Interviewer: How does an antibody grip a surface where exposed aromatic and aliphatic side chains lie among charges and amides? That is the problem at this site on acetyl-CoA carboxylase from Paucilactobacillus.

The target sequence, possibly a single domain, is: MIETVKQASELIIERLDKAFKPKLHHRYQLMVVDNVYDQTYNFFLDIWHQHNRRRSIPLHSVVTYELQFLEQVINQITANTNLTIVYINFHQQRWPLSQRIIYGRTLDVNKQRKS

The starting antibody Fv is: VH: QVKLVESGGGVVQPGRSLRLSCEASGFTVSSNNVHWVRQAPGKGLEWVAVIKGDGGLKYYADSVKGRFTISRDNSKNTVFMQMDSLRAEDTAVYYCHRPKSSPNKPTDYWGQGTLVTVSS VL: DIQMTQSPSTLSASVGDRVTITCRASQFVLNFVAWYQQKPGKAPKLLIYKASNLKSGVPSRFSGSGSETHFTLTISSLQPDDVATYYCQETLDPPFTFGQGTKVEIK

Backbone model:
């Protein structure tokens, strides 16, 4: 029915903990994608193994399409993880509570960063 | 029951204007993204535009940017597309589309389409 | 803009055959791909959303797979009712580009 901030954040953290197995030569980040088509905010775990291409594991789709709700979910997650969070397709929107601009990256950042 | 009904199609000369309407029932256009998708006769589907439900932000395909304007009237639960400077390549059936947007929302819906013919 | 390239353009197969249609994105789209079926004179019909999720009411012989840039729609056993044109669409970022379509026919 209607997912709460607590329910969304705990589910994401739980799935992150199951998928995040720190290994030598692996790099990880949490990726949040604003999807206008579906009206959802989508969470992925990105995994790099040395020189291999990034894999993106879907963790959860937040269907409450409100930026303030998302900000609250993110705040709960950042209290529980040190992973870098990157934002895709937010188009420099502004967080409603903190008023900070959401600086994003492109999905092809691996190609750009190999330099 | 969700229903989308397009209207406003017709035959016009190049350079003229038309306004399409998409009347929605069973959901509100102020809380749903509504898209226009077109299909030239015998050709494939082409996405044209979307208006977001909450903030009214609008996105357009490059082929129509600057010529077409999507808008809505919440009191009539209707989405519009104003088509200016029409060209022969704009000839198509125009569909109003509400995609499936979440697990708890109704399924994918399309209107019946309205034909626009741009011809001398 | 993200380009979606479908192959093949036309596919002819017998009833009962396994049919595979592929769609390649010019950029990474994660799992944000939808598949549509369209019969002549009718609006398109959603089959698959987010690459692999079967829409309710769609026969289980349809399946979708893929991620990032390479996606497939599979019909495990082609039926006469499946004669149609199929489109993939990237649903990540506007413009939400369709593939050019694949017409599926019965031999």
């Amino acid at each position: 029915m209607i997912e709460t901030v607590k329910q969304a954040s705990e589910l994401i953290i739980e799935r992150l903990d199951k998928a995040f197995k720190p290994k030598l030569h692996h790099r990880y980040q949490l990726m949040v994608v604003d999807n206008v088509y579906d009206q959802t905010y989508n969470f992925f775990l990105d995994i790099w193994h040395q020189h291999n291409r990034r894999r993106s594991i879907p963790l959860h789709s937040v269907v409450t399409y409100e930026l303030q709700f998302l900000e609250q979910v993110i705040n709960q997650i950042t209290a529980n993880t040190n992973l870098t969070i990157v934002y895709i397709n937010f188009h420099q929107q502004r967080w409603p509570l903190s008023q900070r601009i959401i600086y994003g990256r492109t999905l092809d950042v691996n190609k750009q960063r190999k330099s | 029951q969700v229903k989308l009904v397009e209207s406003g199609g017709g035959v016009v000369q190049p350079g003229r204007s038309l306004r399409l309407s998409c009347e929605a029932s069973g959901f509100t256009v102020s809380s749903n993204n509504v898209h226009w998708v077109r299909q030239a006769p015998g050709k494939g589907l082409e996405w044209v535009a979307v208006i977001k439900g909450d903030g009214g932000l609008k996105y357009y395909a490059d082929s129509v940017k600057g010529r077409f304007t999507i808008s809505r009237d919440n009191s009539k639960n209707t989405v519009f597309m104003q088509m200016d400077s029409l060209r022969a390549e704009d000839t198509a059936v125009y569909y109003c589309h509400r995609p499936k947007s979440s697990p708890n929302k109704p399924t994918d819906y399309w209107g019946q389409g309205t034909l626009v013919t741009v011809s001398s | 803009d993200i380009q979606m390239t479908q192959s093949p353009s036309t596919l002819s197969a017998s009833v009962g055959d396994r049919v595979t249609i592929t769609c390649r994105a010019s950029q990474f789209v994660l799992n944000f791909v939808a598949w549509y079926q369209q019969k002549p004179g009718k609006a398109p019909k959603l089959l698959i959303y987010k690459a692999s999720n079967l829409k309710s009411g769609v026969p289980s012989r349809f399946s979708g797979s893929g991620s990032e840039t390479h996606f497939t729609l599979t019909i495990s056993s082609l039926q006469p009712d499946d004669v149609a044109t199929y489109y993939c669409q990237e649903t990540l970022d506007p413009p939400f580009t369709f593939g050019q379509g694949t017409k599926v026919e019965i031999k």

Designer: It needs nonpolar cover that leaves the polar groups with partners. Every structure here, and every gain, loss or tie, is a computed estimate, not a measurement. H: and L: mark the antibody's heavy and light chains, target residues have no prefix, and numbering runs sequentially along each chain. The parent is the best design so far.

Interviewer: What happens with L:p.Phe28Arg and L:p.Leu30Tyr, in CDR-L1?

Designer: The modelled interface improves, and this becomes the parent. L:Phe28 lay against Leu107; the arginine instead forms a salt bridge with Asp46 and rests on Arg54, despite their like charges. L:Tyr30 keeps the leucine's contacts with Met31 and Phe44 and trades Leu107 for Val33. Framework L:Glu68 also gains hydrogen bonds to Ser56. Charge pairing and aromatic cover may both help, but the trial cannot separate them.

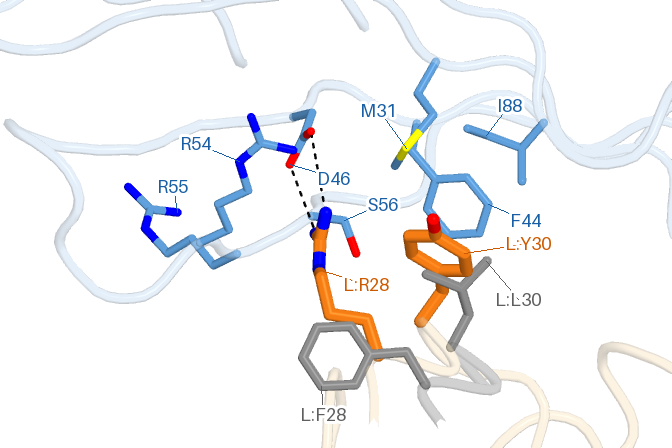
L:p.Phe28Arg and L:p.Leu30Tyr near Met31, Phe44, Asp46 and Arg54, with old side chains gray, new ones orange and target residues blue. These views use one predicted model apiece and draw its polar contacts as dashes; only those that persist from model to model count as bonds in the text.

Interviewer: And L:p.Asn31Asp, in the same loop?

Designer: It is predicted to weaken binding greatly. Both side chains lie against Phe44, so the contacts don't explain the loss. Possibly a carboxylate is costlier than a neutral amide to bury beside that ring.

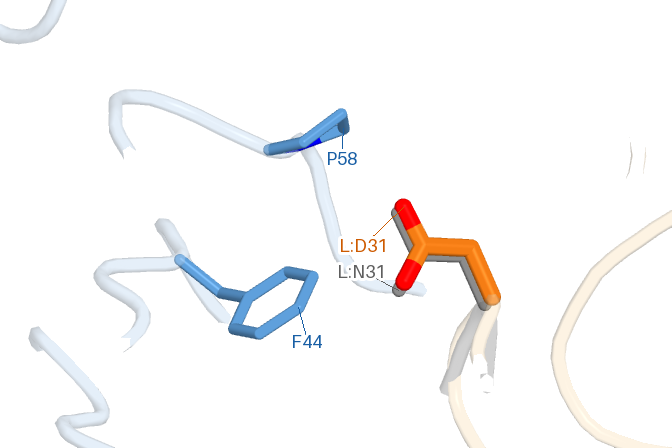
L:p.Asn31Asp with Phe44 and Pro58.

Interviewer: What about H:p.Ser101Leu, in CDR-H3, with L:p.Asn31Pro?

Designer: The modelled interface deteriorates sharply. H:Leu101 adds Tyr37 to the serine's contact with Asp38, but L:Pro31 lets go of Phe44. The pose shifts, breaking the L:Arg28 salt bridge and pulling L:Tyr30 off Met31 and Val33. Proline may distort CDR-L1, though neither mutation is isolated.

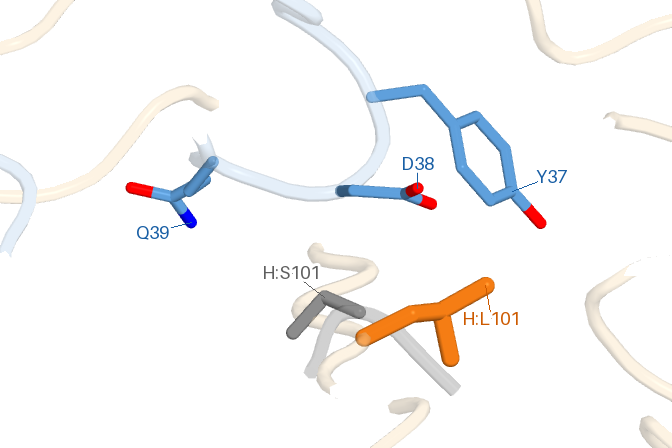
H:p.Ser101Leu with Tyr37, Asp38 and Gln39.

Interviewer: How does the combination of H:p.Lys58Thr, H:p.Lys100Asn, L:p.Phe32Tyr and L:p.Lys50Asn fare?

Designer: It is expected to reduce affinity. L:Phe32 covered Val33, Asn35, Asn42 and Phe44, whereas tyrosine offers only a hydrogen bond to Asn42. In CDR-L2, L:Asn50 loses the lysine's hydrogen bond to Ser61. H:58 has no steady contact either way, and H:100 only grazes the target. With the pose also shifting, lost nonpolar cover is just one plausible cause.

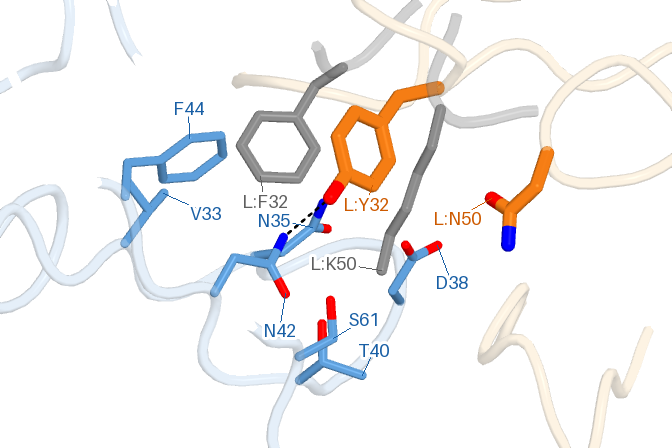
L:p.Phe32Tyr and L:p.Lys50Asn near Val33, Asp38, Asn42, Phe44 and Ser61.

Interviewer: Next come H:p.Pro99Ala and H:p.Pro103Arg in CDR-H3, with L:p.Leu92Phe and L:p.Phe96Trp in CDR-L3.

Designer: Together they are predicted to strengthen binding, and all are carried forward. L:Phe92 keeps the leucine's contact with Leu107 and adds Val33 and Ile88. L:Trp96 sits on Val36 and Tyr37, as phenylalanine did. H:Ala99 stays against Tyr37, while H:Arg103 only brushes Glu3 and Val63, where proline rested on Val63. Larger side chains may fill the nonpolar surface better, but the credit belongs to the set.

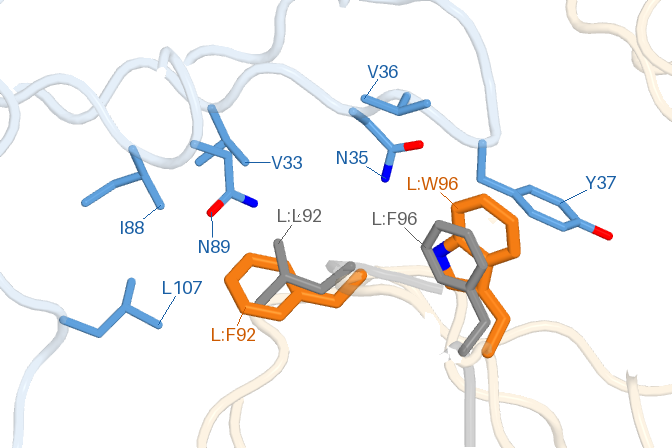
L:p.Leu92Phe and L:p.Phe96Trp near Val33, Val36, Tyr37, Ile88 and Leu107.

Interviewer: What does L:p.Trp96Gly do?

Designer: A large drop in affinity is expected. Glycine makes a backbone hydrogen bond to Tyr37 but cannot replace the indole's cover of Val36 and Tyr37. The pose moves, and H:Ala99 leaves Tyr37 too. I infer that this loop of the target needs a bulky neighbour.

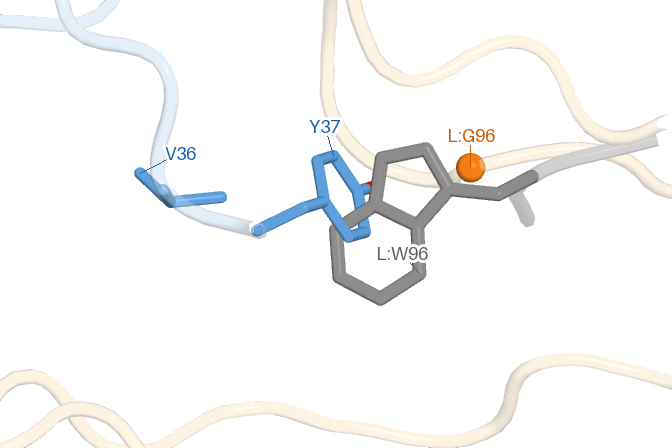
L:p.Trp96Gly with Val36 and Tyr37.

Interviewer: And L:p.Phe32Asn, in CDR-L1?

Designer: Predicted binding weakens severely. No reliable pose emerges, so I cannot describe the asparagine's contacts. A small amide presumably cannot replace a ring spanning Val33, Asn35, Asn42 and Phe44.

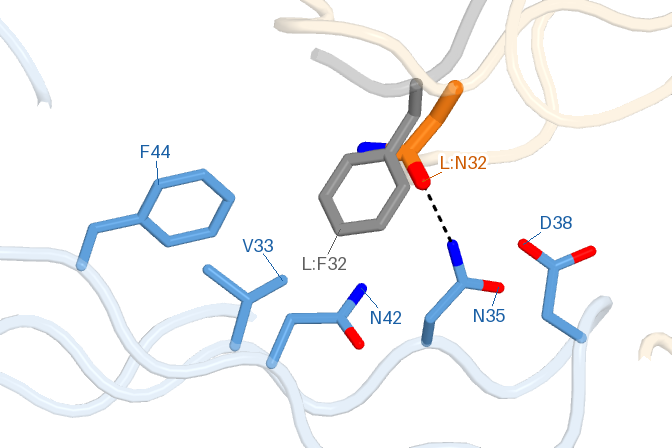
L:p.Phe32Asn with Val33, Asn35, Asn42 and Phe44.

Interviewer: What of L:p.Arg28Leu, L:p.Tyr30Arg, L:p.Thr91Phe and L:p.Asp93Asn together?

Designer: The modelled interface deteriorates badly. L:Arg30 takes over the Asp46 salt bridge, which L:Leu28 cannot make, but lies near positive Arg54 and lacks the tyrosine's contact with Val33. In CDR-L3, L:Phe91 touches Tyr37 and Asp38 but loses the threonine's backbone hydrogen bond to Asn35, while L:Asn93 gains a hydrogen bond to Asn89. The pose shifts and L:Phe32 leaves Val33. Keeping a bridge to Asp46 is evidently not enough.

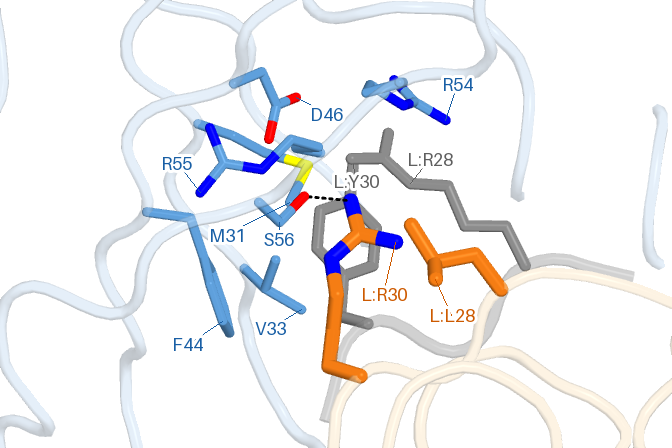
L:p.Arg28Leu and L:p.Tyr30Arg near Val33, Phe44, Asp46 and Arg54.

Interviewer: How about H:p.Arg103Ile with L:p.Phe92Ser?

Designer: Expected affinity is essentially unchanged, so the parent stays. H:103 remains marginal, and L:Ser92 gives up the ring's packing on Val33, Ile88 and Leu107. New heavy-chain hydrogen bonds to Val36, Tyr37 and Asp38 may compensate. A ring at L:92 therefore looks dispensable in this setting.

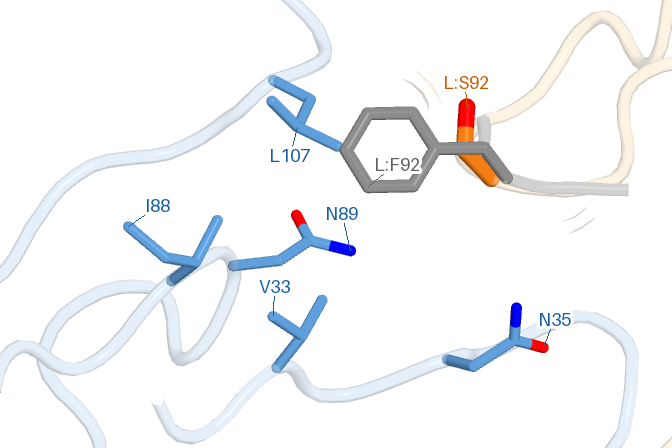
L:p.Phe92Ser near Val33, Ile88 and Leu107.

Interviewer: Then take H:p.Tyr59Met, H:p.Ser101Ile, L:p.Phe92Trp and L:p.Trp96Met.

Designer: The modelled interface holds about level, and none is kept. L:Met96 still covers Val36 and Tyr37, suggesting that nonpolar bulk can stand in for a ring. L:Trp92 trades Leu107 for Asn89, H:59 in CDR-H2 moves from Val36 to His91, and H:Ile101 adds Tyr37 and a backbone hydrogen bond with Asp38. The shifted pose loses the L:Arg28 salt bridge, so gains and losses may cancel.

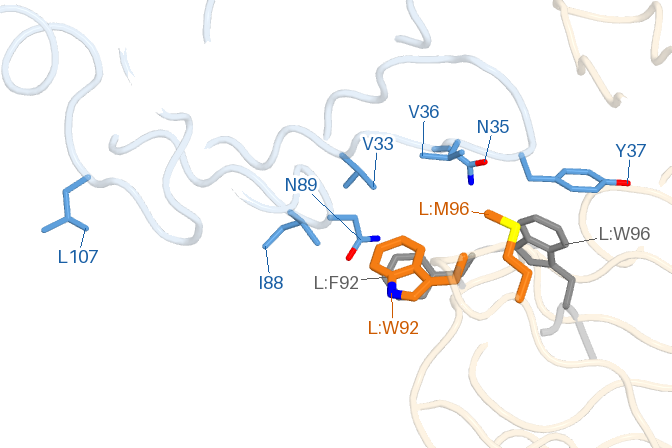
L:p.Phe92Trp and L:p.Trp96Met near Val33, Val36, Tyr37, Ile88 and Asn89.

Interviewer: And H:p.Arg103Ser with L:p.Phe92Tyr?

Designer: This pair is predicted to weaken binding. H:Ser103 only skims Val63, and L:Tyr92 keeps Val33 but loses Ile88 and Leu107. Since serine was tolerated at L:92, that lost packing is an incomplete explanation. The accompanying change of pose may matter more, as it separates L:Arg28 from Asp46 and L:Glu68 from Arg55.

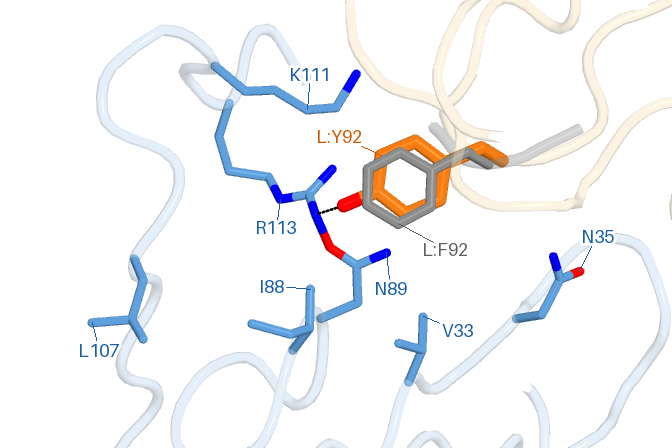
L:p.Phe92Tyr near Val33, Ile88, Asn89 and Leu107.

Interviewer: What comes of H:p.Pro106Gly, in CDR-H3?

Designer: It is expected to enhance affinity, giving a new parent. Neither residue makes steady contact with the target, so the effect looks indirect. H:Ser102 gains a backbone hydrogen bond with Asp38 and packs against Val63, while L:Asp93 settles on Asn89. Glycine may let the loop adopt a shape that proline restricts.

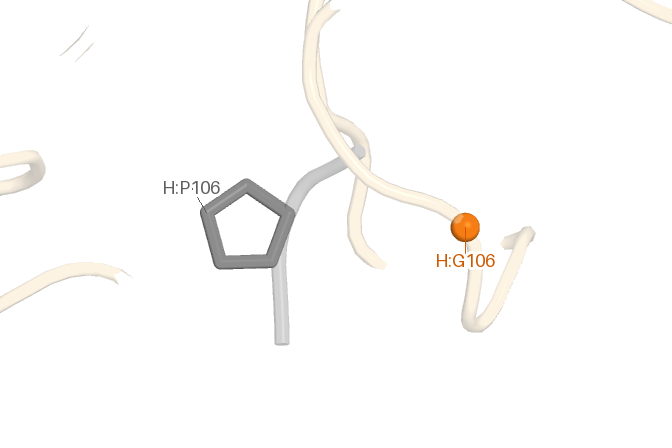
H:p.Pro106Gly, with the old binder laid onto the new pose and no target residue close enough to draw.

Interviewer: What about H:p.Lys52His, H:p.Ser102Gly, L:p.Asn31Asp and L:p.Gln89Leu?

Designer: Predicted binding is much weaker. H:His52 stays on Val36 and L:Asp31 on Phe44. H:Gly102 keeps a backbone link to Asp38 but loses Val63, and L:Leu89 replaces a hydrogen bond to Tyr37 with packing. The salt bridges from L:Arg28 to Asp46 and L:Lys50 to Asp38 both go. L:Asp31 is a suspect, having been harmful alone, but the others may contribute.

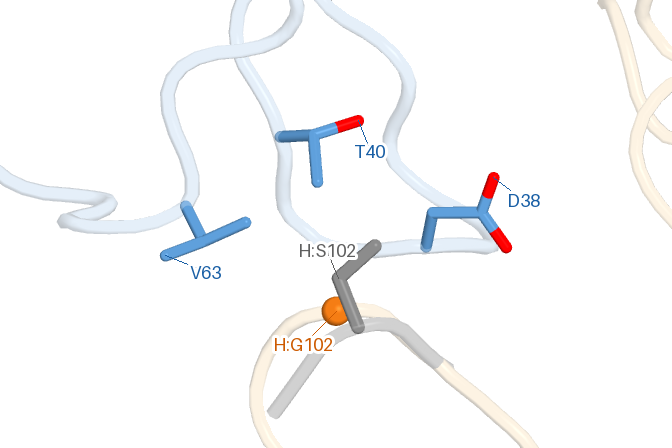
H:p.Ser102Gly with Asp38, Thr40 and Val63.

Interviewer: How does L:p.Trp96Tyr compare?

Designer: The modelled interface deteriorates. Tyrosine keeps Tyr37 but loses Val36. Tryptophan, phenylalanine and methionine all reached both, so nonpolar coverage probably matters more than aromaticity.

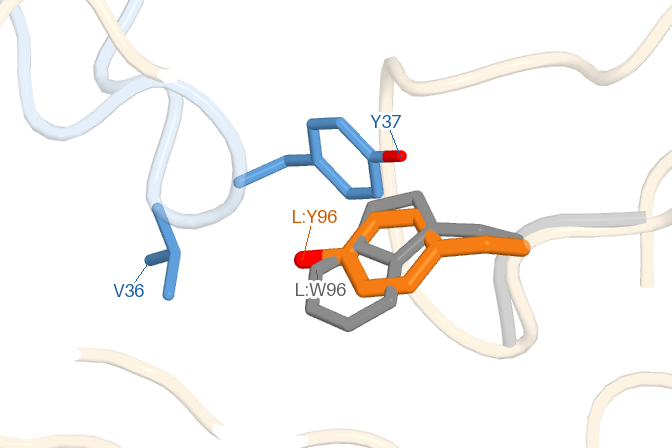
L:p.Trp96Tyr with Val36 and Tyr37.

Interviewer: And H:p.Ser101Thr?

Designer: Little change in affinity is expected, and the parent stands. Threonine lies against Asp38 just as serine does. H:Ser102 loses its contact with Val63 and its backbone-to-backbone bond with Asp38, which cautions against crediting those alone for the benefit of H:Gly106.

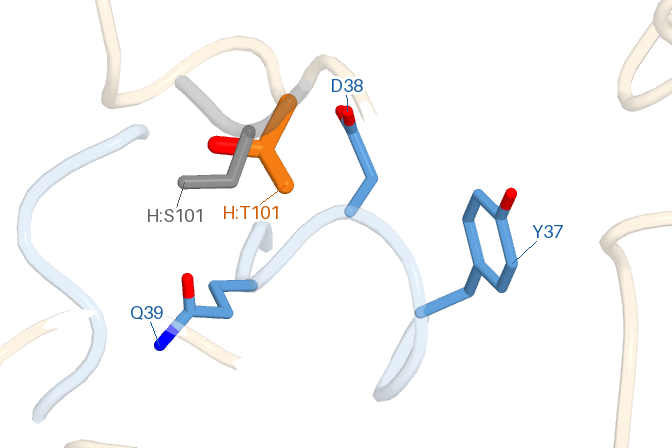
H:p.Ser101Thr with Tyr37, Asp38 and Gln39.

Interviewer: Which design comes out best overall?

Designer: The one carrying L:p.Phe28Arg, L:p.Leu30Tyr, L:p.Leu92Phe, L:p.Phe96Trp, H:p.Pro99Ala, H:p.Pro103Arg and H:p.Pro106Gly. It is predicted to bind far more strongly than the start, with a confidently modelled interface.

Its sequence is: VH: QVKLVESGGGVVQPGRSLRLSCEASGFTVSSNNVHWVRQAPGKGLEWVAVIKGDGGLKYYADSVKGRFTISRDNSKNTVFMQMDSLRAEDTAVYYCHRAKSSRNKGTDYWGQGTLVTVSS VL: DIQMTQSPSTLSASVGDRVTITCRASQRVYNFVAWYQQKPGKAPKLLIYKASNLKSGVPSRFSGSGSETHFTLTISSLQPDDVATYYCQETFDPPWTFGQGTKVEIK

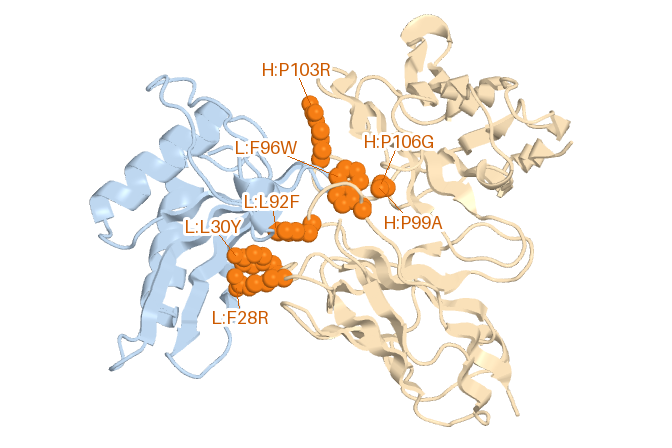
The whole final complex, with the target pale blue, the binder pale orange and side chains that differ from the start as orange spheres.

Interviewer: So what does this target want from a binder?

Designer: The predictions favor nonpolar cover on two patches. Val36 and Tyr37 want a bulky side chain at L:96, with tryptophan the best supported. H:His35, H:Ala99 and L:Thr91 also surround Tyr37, and L:Tyr36 and L:Gln89 hydrogen-bond to it. Val33 and Phe44 suit phenylalanine at L:32, backed by L:Tyr30 and neutral L:Asn31.

Around these patches, the favored design pairs L:Arg28 with Asp46, L:Lys50 with Asp38 and L:Asp93 with Lys111, although those bridges are not tested individually. Glycine is preferred at H:106, probably for loop freedom, while H:101 accepts serine or threonine and L:92 tolerates some variety.

The clearest things to avoid are aspartate at L:31, asparagine at L:32, and glycine or tyrosine at L:96. Proline at L:31 and tyrosine at L:32 or L:92 are also doubtful, though they appear only alongside other mutations.